User: I have a nanobody designed against a DUF1330 domain-containing protein from a Poribacteria bacterium.

Target: METRHMAAYVVVRLTITDPDGFGGYVAKGVPTVEASAGELVFRGQVVEELEGSSDHPMTAVLRFPDRASALEWYNSADYQEAVALRKAAADSVVLVYED

Starting nanobody: QVQLVESGGGSVQAGGSLRLSCAASGSILSIYAVGWFRQAPGKEREGVAALDMARDKTYYADSVKGRFTVSLDNAKNTVYLQMNSLKPEDTALYYCAAGPDIRGDWSDESNYKYWGQGTQVTVSA

A model of the two together, with the target as the first chain:
């Protein structure tokens, strides 16, 4: 009997504080997403604040088949090398959701 | 990894307008810079306009400033080049180019890792 798996969504919200350094994070981190089970749902910026205020204007959403695969990616050695670059160049909130 | 497809080219009379589109697909998370370049017959390819997403800045060649506008539709992963008040000297093959960052001169082609096949713009007198 098959066990139904809930998809997992990694939601990254960020503010770029060092644009010159942010390119390094992109160069190192994005290939790890491509090598993972994840896929981009969308990337965008806040264009209207209908209610409340956003503290991070840029958002990317990645979908994974399940929470385990999302955590495997996030905790991978290759992605963790990129995390230092991201933190040096951006303020970010990274959360995992299940549907 | 990233594919870029230009569209919207065509023939117009001088003074007319065209809107070029550059639709991106694939691993677009790597893209924070988009440039428009053009090459007229017998000339070197030159930068026309660029969008720097990390710095929220746009750049334009002096020859097109005030007439051309670059914009982004994140929902469609598409960058537009609105070209107004077109002149015969704007006739060229227009390329969309994309990369992770703009370093130094925005019009330096080495900033752009991915390139489309181009769309022809012809402006008659």
């Amino acid at each position: 009997m098959e066990t139904r798996h809930m998809a997992a969504y990694v939601v990254v919200r960020l503010t770029i504080t060092d644009p010159d350094g942010f390119g390094g994070y992109v160069a190192k981190g994005v290939p790890t997403v491509e090598a993972s089970a994840g896929e981009l749902v969308f990337r965008g910026q806040v264009v209207e604040e209908l209610e409340g205020s956003s503290d991070h204007p840029m958002t990317a959403v990645l979908r994974f088949p399940d929470r385990a695969s999302a955590l495997e990616w996030y905790n991978s050695a290759d992605y963790q090398e990129a995390v230092a670059l991201r933190k040096a160049a951006a303020d970010s909130v990274v959360l995992v959701y299940e549907d | 990894q990233v594919q870029l497809v230009e569209s919207g080219g065509g023939s117009v009379q001088a003074g007319g307008s065209l809107r070029l589109s550059c639709a991106a697909s694939g691993s677009i998370l790597s893209i924070y810079a988009v440039g428009w370049f053009r090459q007229a017959p017998g000339k070197e390819r030159e930068g026309v306009a660029a969008l720097d997403m990390a710095r929220d800045k746009t750049y334009y060649a002096d020859s097109v400033k005030g007439r051309f506008t670059v914009s982004l539709d994140n929902a469609k992963n598409t960058v537009y080049l609105q070209m107004n008040s077109l002149k015969p000297e704007d006739t060229a093959l227009y390329y969309c180019a994309a990369g992770p960052d703009i370093r130094g001169d925005w019009s330096d082609e080495s900033n752009y890792k991915y390139w489309g096949q181009g769309t022809q713009v012809t402006v008659s007198a």

How does it sit?

Advisor: The structures and binding effects I describe are all computed predictions, not measurements. Numbering is sequential along each chain, not by an antibody scheme.

CDR1 lies across the target's helices and strands. Its S27 hydrogen-bonds to target E34, while I28, L29 and S30 cover target L40 and V30 between them. The backbones of binder I28 and I31 hydrogen-bond to target R43, and binder Y32 nestles among target F22, V26, R43 and M58.

In CDR2, R55 rests against target P19 and forms a salt bridge with target D20, whose backbone accepts a hydrogen bond from R103 in CDR3. Framework N74 touches target G44.

User: Call the best design so far the incumbent, and make each mutant from it. What does S30->I do in CDR1?

Advisor: It is predicted to be tolerated, ranking about level with the start. Serine touches target V30, and isoleucine reaches target V26 too, but the extra hydrophobic contact brings no clear benefit. The start remains the incumbent.

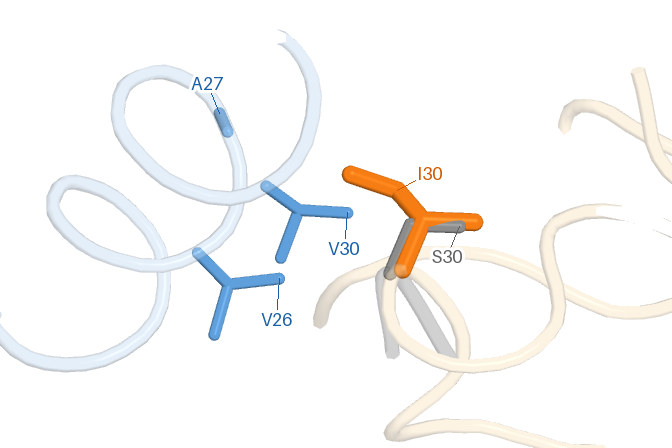
S30->I near target V26, A27 and V30, with the old side chain gray, the new one orange and target residues blue. The close-ups each come from a single predicted structure, whose polar contacts are dashed; some don't hold up in repeat predictions, and the text doesn't count them.

User: What about Y32->S/M53->F/A54->L?

Advisor: This mutant underperforms in silico and is dropped. It cannot be placed reliably, so its contacts are unknown. Serine removes the ring lying among target F22, V26, R43 and M58, while two CDR2 residues that only graze the target grow bulkier. Either change could be responsible.

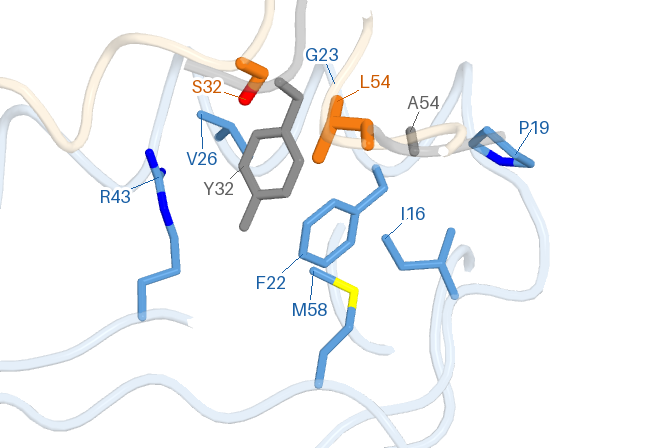
Y32->S and A54->L with target I16, F22, V26, R43 and M58.

User: And Y32->S/A54->L/R55->L?

Advisor: The set is predicted to be severely damaging, again with no dependable binding geometry. Besides losing the CDR1 ring, it swaps the arginine paired with target D20 for a leucine that cannot form a salt bridge. Both losses may matter, and the incumbent stays.

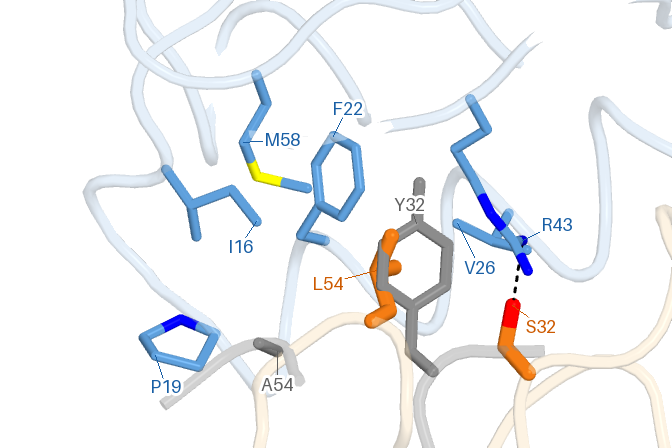
Y32->S and A54->L beside target I16, P19, F22 and V26.

User: How does L29->I/Y32->I fare?

Advisor: It underperforms heavily in silico, and its placement is uncertain. In the incumbent, L29 lies against target V30 and L40, with Y32 covering the neighbouring patch. Both replacements are hydrophobic, so the trouble may be shape: isoleucine branches near the backbone and has no flat face. Neither is kept.

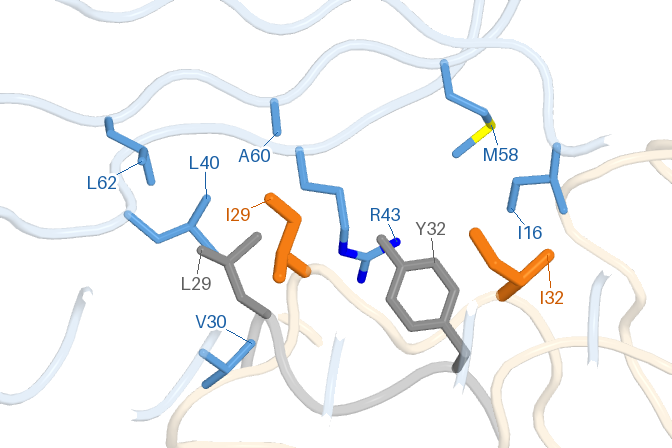
L29->I and Y32->I near target V30, L40, R43 and M58.

User: What happens with D101->G in CDR3?

Advisor: It outperforms the start by a wide margin in silico and becomes the incumbent. The aspartate brushes target P19 and D20, whereas glycine just grazes target G23. Binder P100 now settles against that G23, binder L29 reaches target R43, and binder N74 hydrogen-bonds to the R43 backbone. Removing a negative charge near target D20 probably relieves repulsion, and glycine may let the loop lie closer.

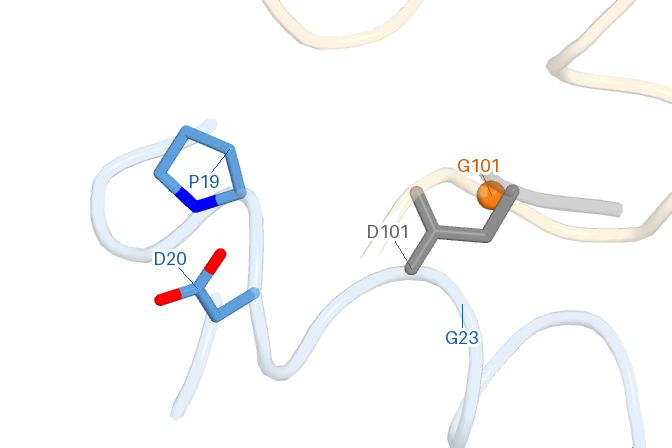
D101->G beside target P19, D20 and G23.

User: What comes of Y32->W/P100->N/I102->M?

Advisor: The combination is predicted to be advantageous, and all three replacements carry forward. Their partners are unchanged: W32 meets target F22, V26, R43 and M58, N100 lies along target G23, V26 and A27, and M102 skims target P19 and D20. The larger indole may fill its site better, but this mutant cannot apportion the credit.

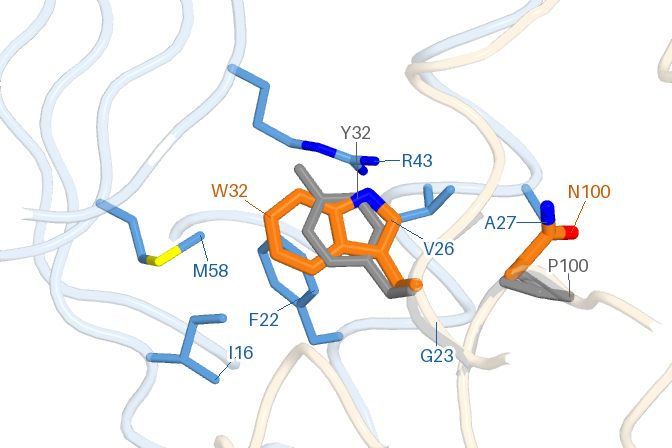
Y32->W and P100->N with target F22, G23, V26, A27, R43 and M58.

User: How about A54->V/R55->N/M102->F?

Advisor: In silico it underperforms badly and is discarded. V54 makes firmer contact than alanine with target I16 and P19, binder M53 gains a backbone hydrogen bond to target Q45, and F102 stays peripheral. N55 still touches target P19 but loses the salt bridge to target D20, a plausible cost.

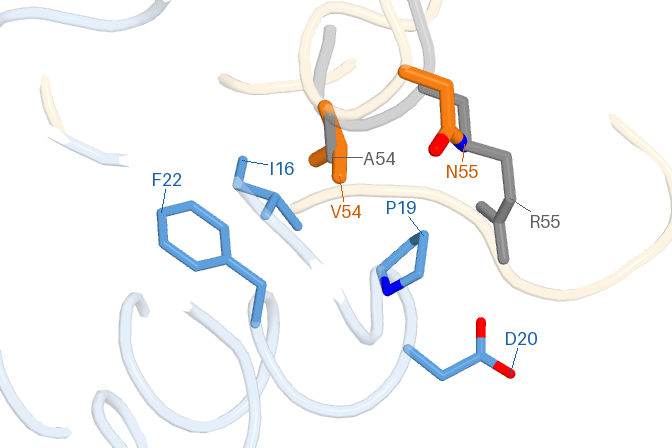
A54->V and R55->N near target I16, P19, D20 and F22.

User: And R55->N alone?

Advisor: That is predicted to be strongly damaging, so arginine stays. The short, neutral asparagine gives up the salt bridge to target D20 and hardly reaches target P19. Binder N74 also loses its hydrogen bond to the target R43 backbone. Arginine's charge and reach both seem useful, and their loss could account for the previous result.

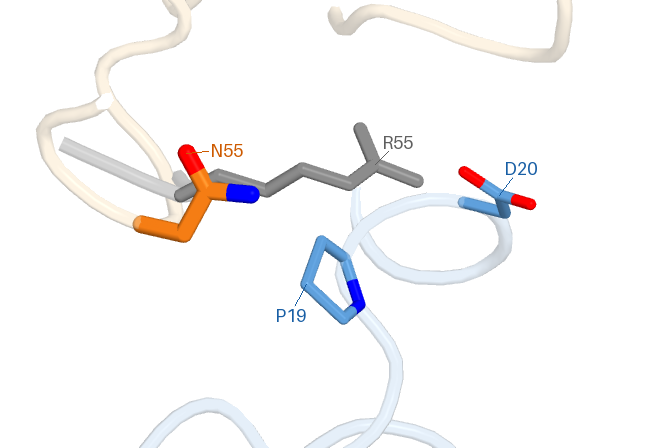
R55->N facing target P19 and D20.

User: What does S30->A/A33->V do in CDR1?

Advisor: The pair outperforms the incumbent in silico and takes its place. S30 by now only skims target V26, V30 and E34, and alanine keeps light contact with the valines. Position 33 has no consistent target partner either way. The contacts don't explain the gain; an effect on loop shape is possible.

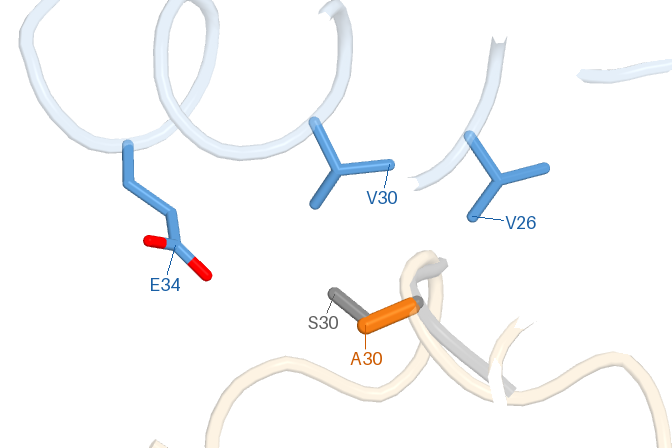
S30->A near target V26, V30 and E34.

User: What about L29->D/M53->Y/A54->W?

Advisor: Heavy damage is predicted, with no trustworthy arrangement of the complex, so the mutant is rejected. Aspartate puts a charge where leucine meets the hydrophobic target V30 and L40. Large rings at binder 53 and 54, previously in light contact, could also crowd the interface.

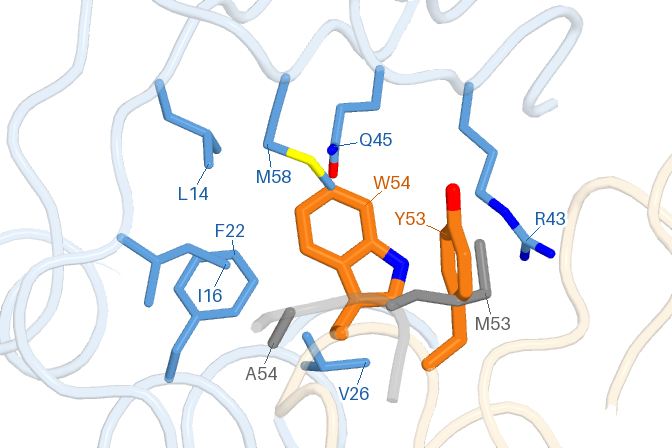
A54->W and M53->Y with target I16, F22, R43, Q45 and M58.

User: What if W32->Y restores the original residue?

Advisor: The reversion underperforms in silico, so tryptophan stays. The nanobody repositions, and tyrosine touches target V26, V30 and R43, leaving target F22 and M58. Binder L29 slides from target V30 toward target V41 and F42, and binder S27 loses its hydrogen bond to target E34. This isolates a benefit of tryptophan in this background, perhaps because its larger ring holds CDR1 in register.

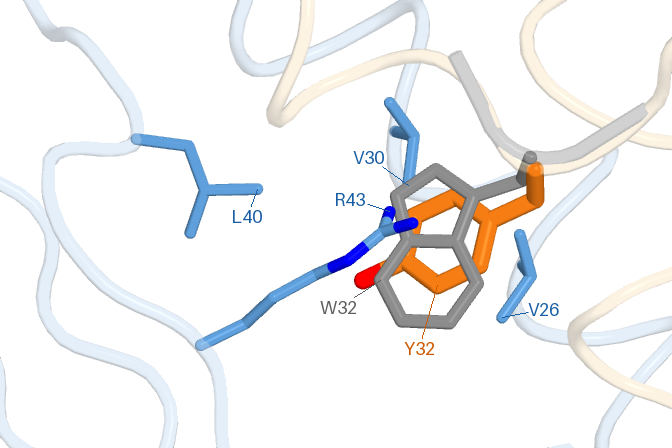
W32->Y near target V26, V30, L40 and R43, with the old binder overlaid on the new pose.

User: How does L29->V/D56->G compare?

Advisor: It underperforms by a large margin in silico and is set aside. V29 still touches target V30 and L40, and position 56 grazes target Q45 as before. However, binder I28 leaves target L40 and binder N100 leaves target G23. A shorter side chain at 29 or a looser CDR2 could disturb the seating.

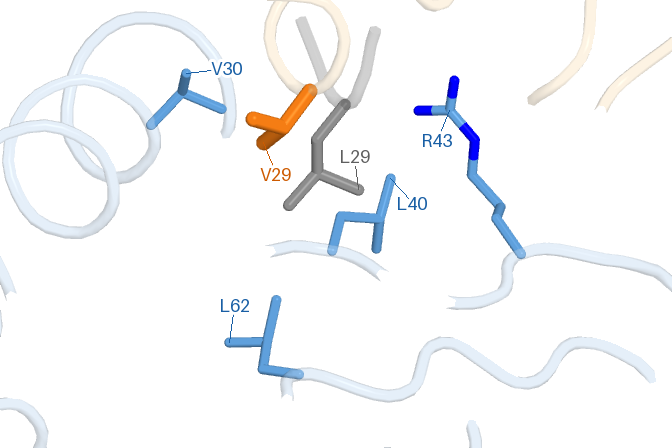
L29->V among target V30, L40, R43 and L62.

User: And W32->L?

Advisor: Leucine is predicted to be very damaging and is not adopted. It retains target F22 and V26 but misses target R43 and M58. Binder L29 and A54 gain some contact, yet binder N74 loses its hydrogen bond and binder N100 leaves target G23 and A27. Spanning from helix to strands apparently takes a broad ring, which can also lie flat against an arginine.

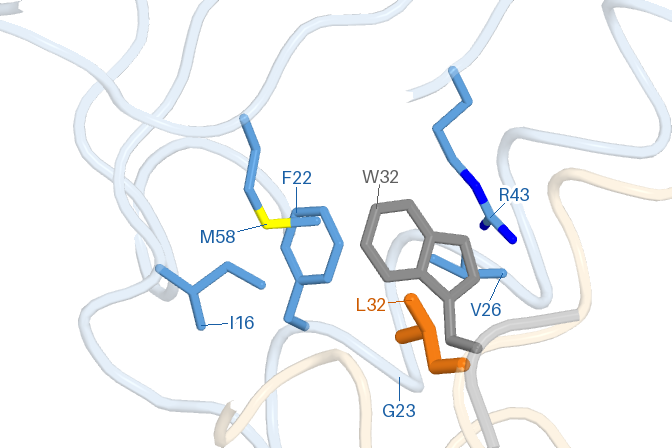
W32->L with target F22, V26, R43 and M58.

User: What is the result of I28->P/A30->K/A54->S?

Advisor: This mutant underperforms sharply in silico, leaving the incumbent in place. K30 gains a salt bridge to target E34 and S54 meets target V26, but the nanobody moves. P28 gives up isoleucine's contact with target L40, while binder S27 loses its bond to target E34, L29 leaves target V30, and W32 leaves target M58. The new charge pair seemingly cannot offset this displacement of CDR1.

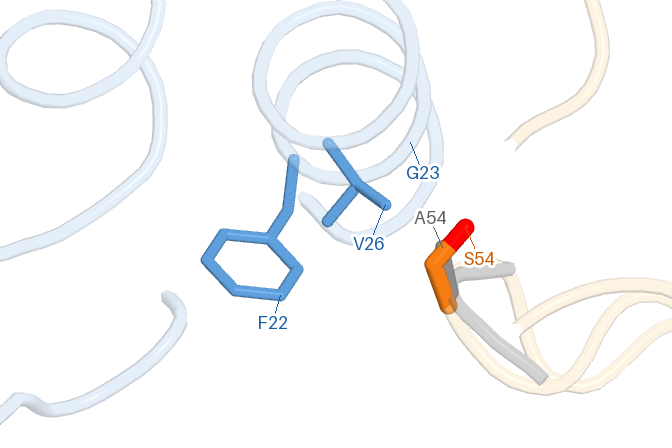
A54->S near target F22, G23 and V26, with the old binder superimposed on the new pose.

User: What does A30->I do?

Advisor: It is predicted to be highly damaging, and alanine is retained. Isoleucine presses more firmly on target V26 and V30, but binder N100 loses its packing against target G23 and A27, despite a new hydrogen bond to the G23 backbone. Since isoleucine is tolerated in the starting design, the cost seems to depend on context: the replacements adopted since may leave less room along this helix.

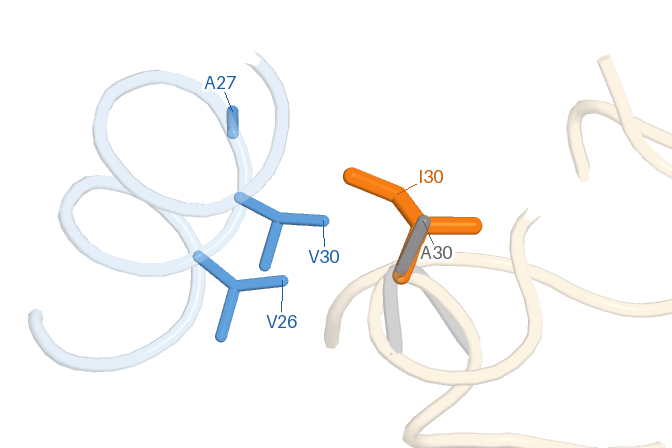
A30->I beside target V26, A27 and V30.

User: How about N100->P/G101->H?

Advisor: These CDR3 replacements greatly underperform in silico and are dropped. H101 makes closer contact with target G23 than glycine does, but P100 only brushes target V26, where asparagine covers target G23, V26 and A27. Binder R103 also leaves target D20. Proline lies well against this helix earlier, next to G101, so histidine may be holding the loop away, though it isn't tested alone.

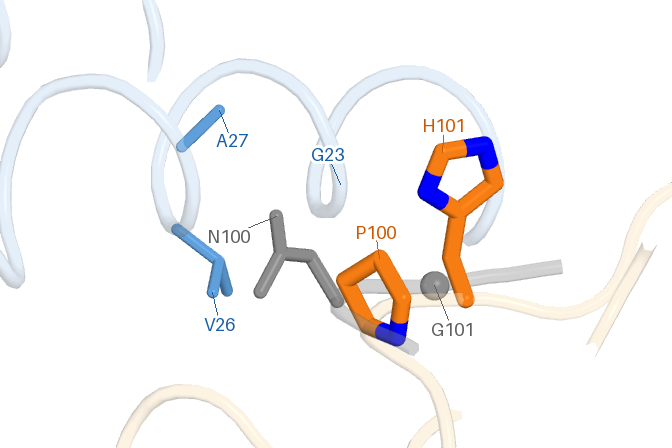
N100->P and G101->H along target G23, V26 and A27.

User: And S27->L/W32->F/N100->S?

Advisor: Together they are predicted to be severely damaging, and none is kept. No reliable complex emerges, so the cause is uncertain. Leucine cannot reproduce serine's hydrogen bond to target E34, phenylalanine offers a smaller ring to target F22 and M58, and serine has less reach than asparagine along the target helix.

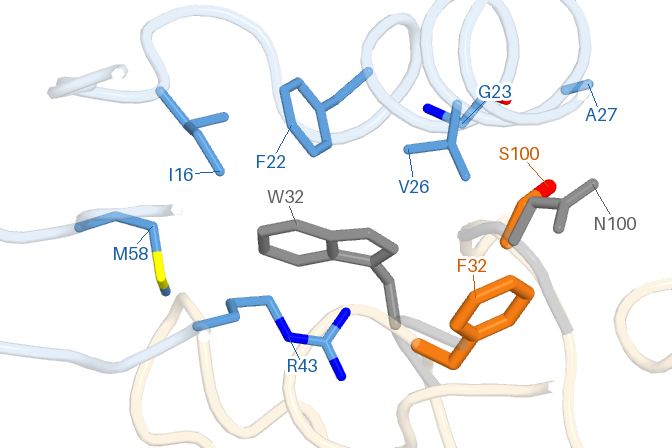
W32->F and N100->S near target F22, G23, V26, A27 and M58, with the mutant laid onto the incumbent's pose.

User: What about S27->H/L29->W?

Advisor: The pair underperforms in silico and is not carried forward. The nanobody reseats, with W29 lying along target L40, V41, F42 and R43 and hydrogen-bonding to that strand. H27 abandons target E34 and merely grazes target E39, while binder I28 leaves target L40, W32 leaves target M58, and R55 leaves target P19. The strand contacts appear to come at the expense of the existing fit.

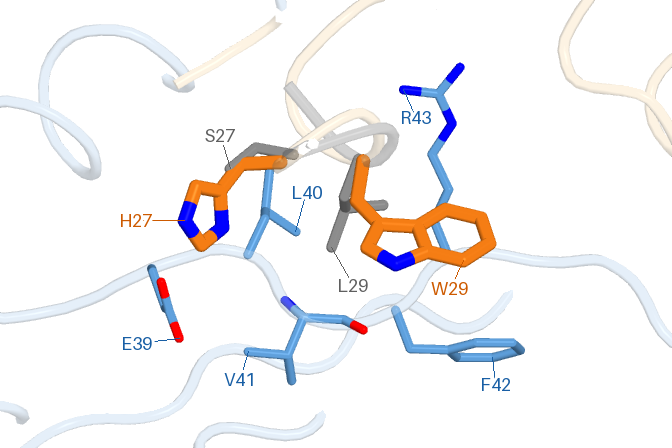
L29->W and S27->H along target E39 through R43, with the old binder overlaid on the new pose.

User: How does S27->G/N100->Y/G101->Y fare?

Advisor: A large underperformance in silico leaves the incumbent unchanged. Y100 meets target V26 and V30, and Y101 spreads over target I16, P19, F22, G23 and V26. But G27 loses the bond to target E34, and as the nanobody moves, its I28, L29 and W32 lose target L40, V30 and F22 respectively. The tyrosines may be competing with CDR1 for the same surface.

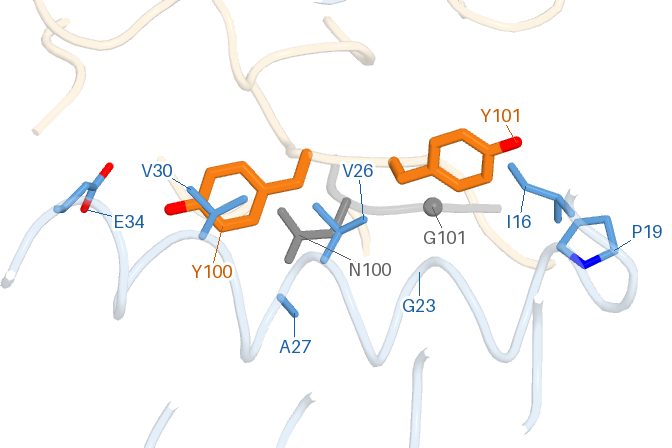
N100->Y and G101->Y near target I16, P19, G23, V26 and V30.

User: Which design is best overall, and what does this target want?

Advisor: The best carries S30->A/Y32->W/A33->V/P100->N/D101->G/I102->M. It far outperforms the start in silico, with a confidently predicted interface.

Its sequence: QVQLVESGGGSVQAGGSLRLSCAASGSILAIWVVGWFRQAPGKEREGVAALDMARDKTYYADSVKGRFTVSLDNAKNTVYLQMNSLKPEDTALYYCAAGNGMRGDWSDESNYKYWGQGTQVTVSA

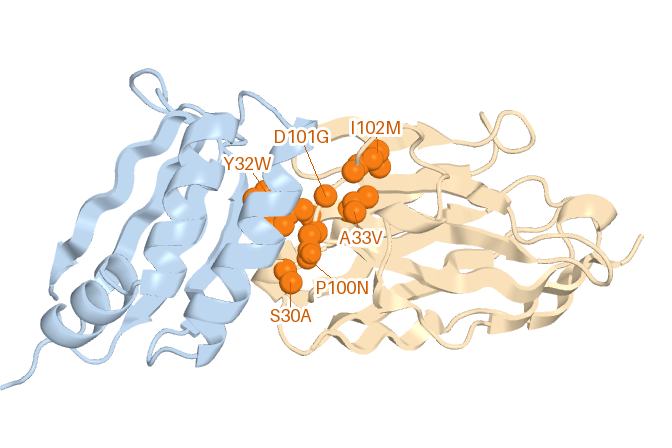
The whole final complex, with the target pale blue, the binder pale orange and side chains that differ from the start as orange spheres.

The predictions favor a broad aromatic at binder 32, tryptophan above tyrosine, spanning target F22, V26, R43 and M58. They favor arginine at binder 55, reaching over target P19 to D20, and glycine over aspartate at binder 101. Single replacements support each of these.

Less directly, they favor binder S27 hydrogen-bonding to target E34, hydrophobic I28 and L29 over target L40 and V30, and N100 lying along target G23, V26 and A27. Hydrogen bonds to target R43 from binder N74 and the I31 backbone, plus binder R103 against target D20, complete the interface.

They disfavor an acid near target D20, a smaller side chain at binder 32, and bulk at binder 30 once the surrounding replacements are in place. Larger residues at binder 53, 54 and 101 also fare poorly, though only in combinations. Added contact is generally not favored when it displaces CDR1 or pulls CDR3 off the helix.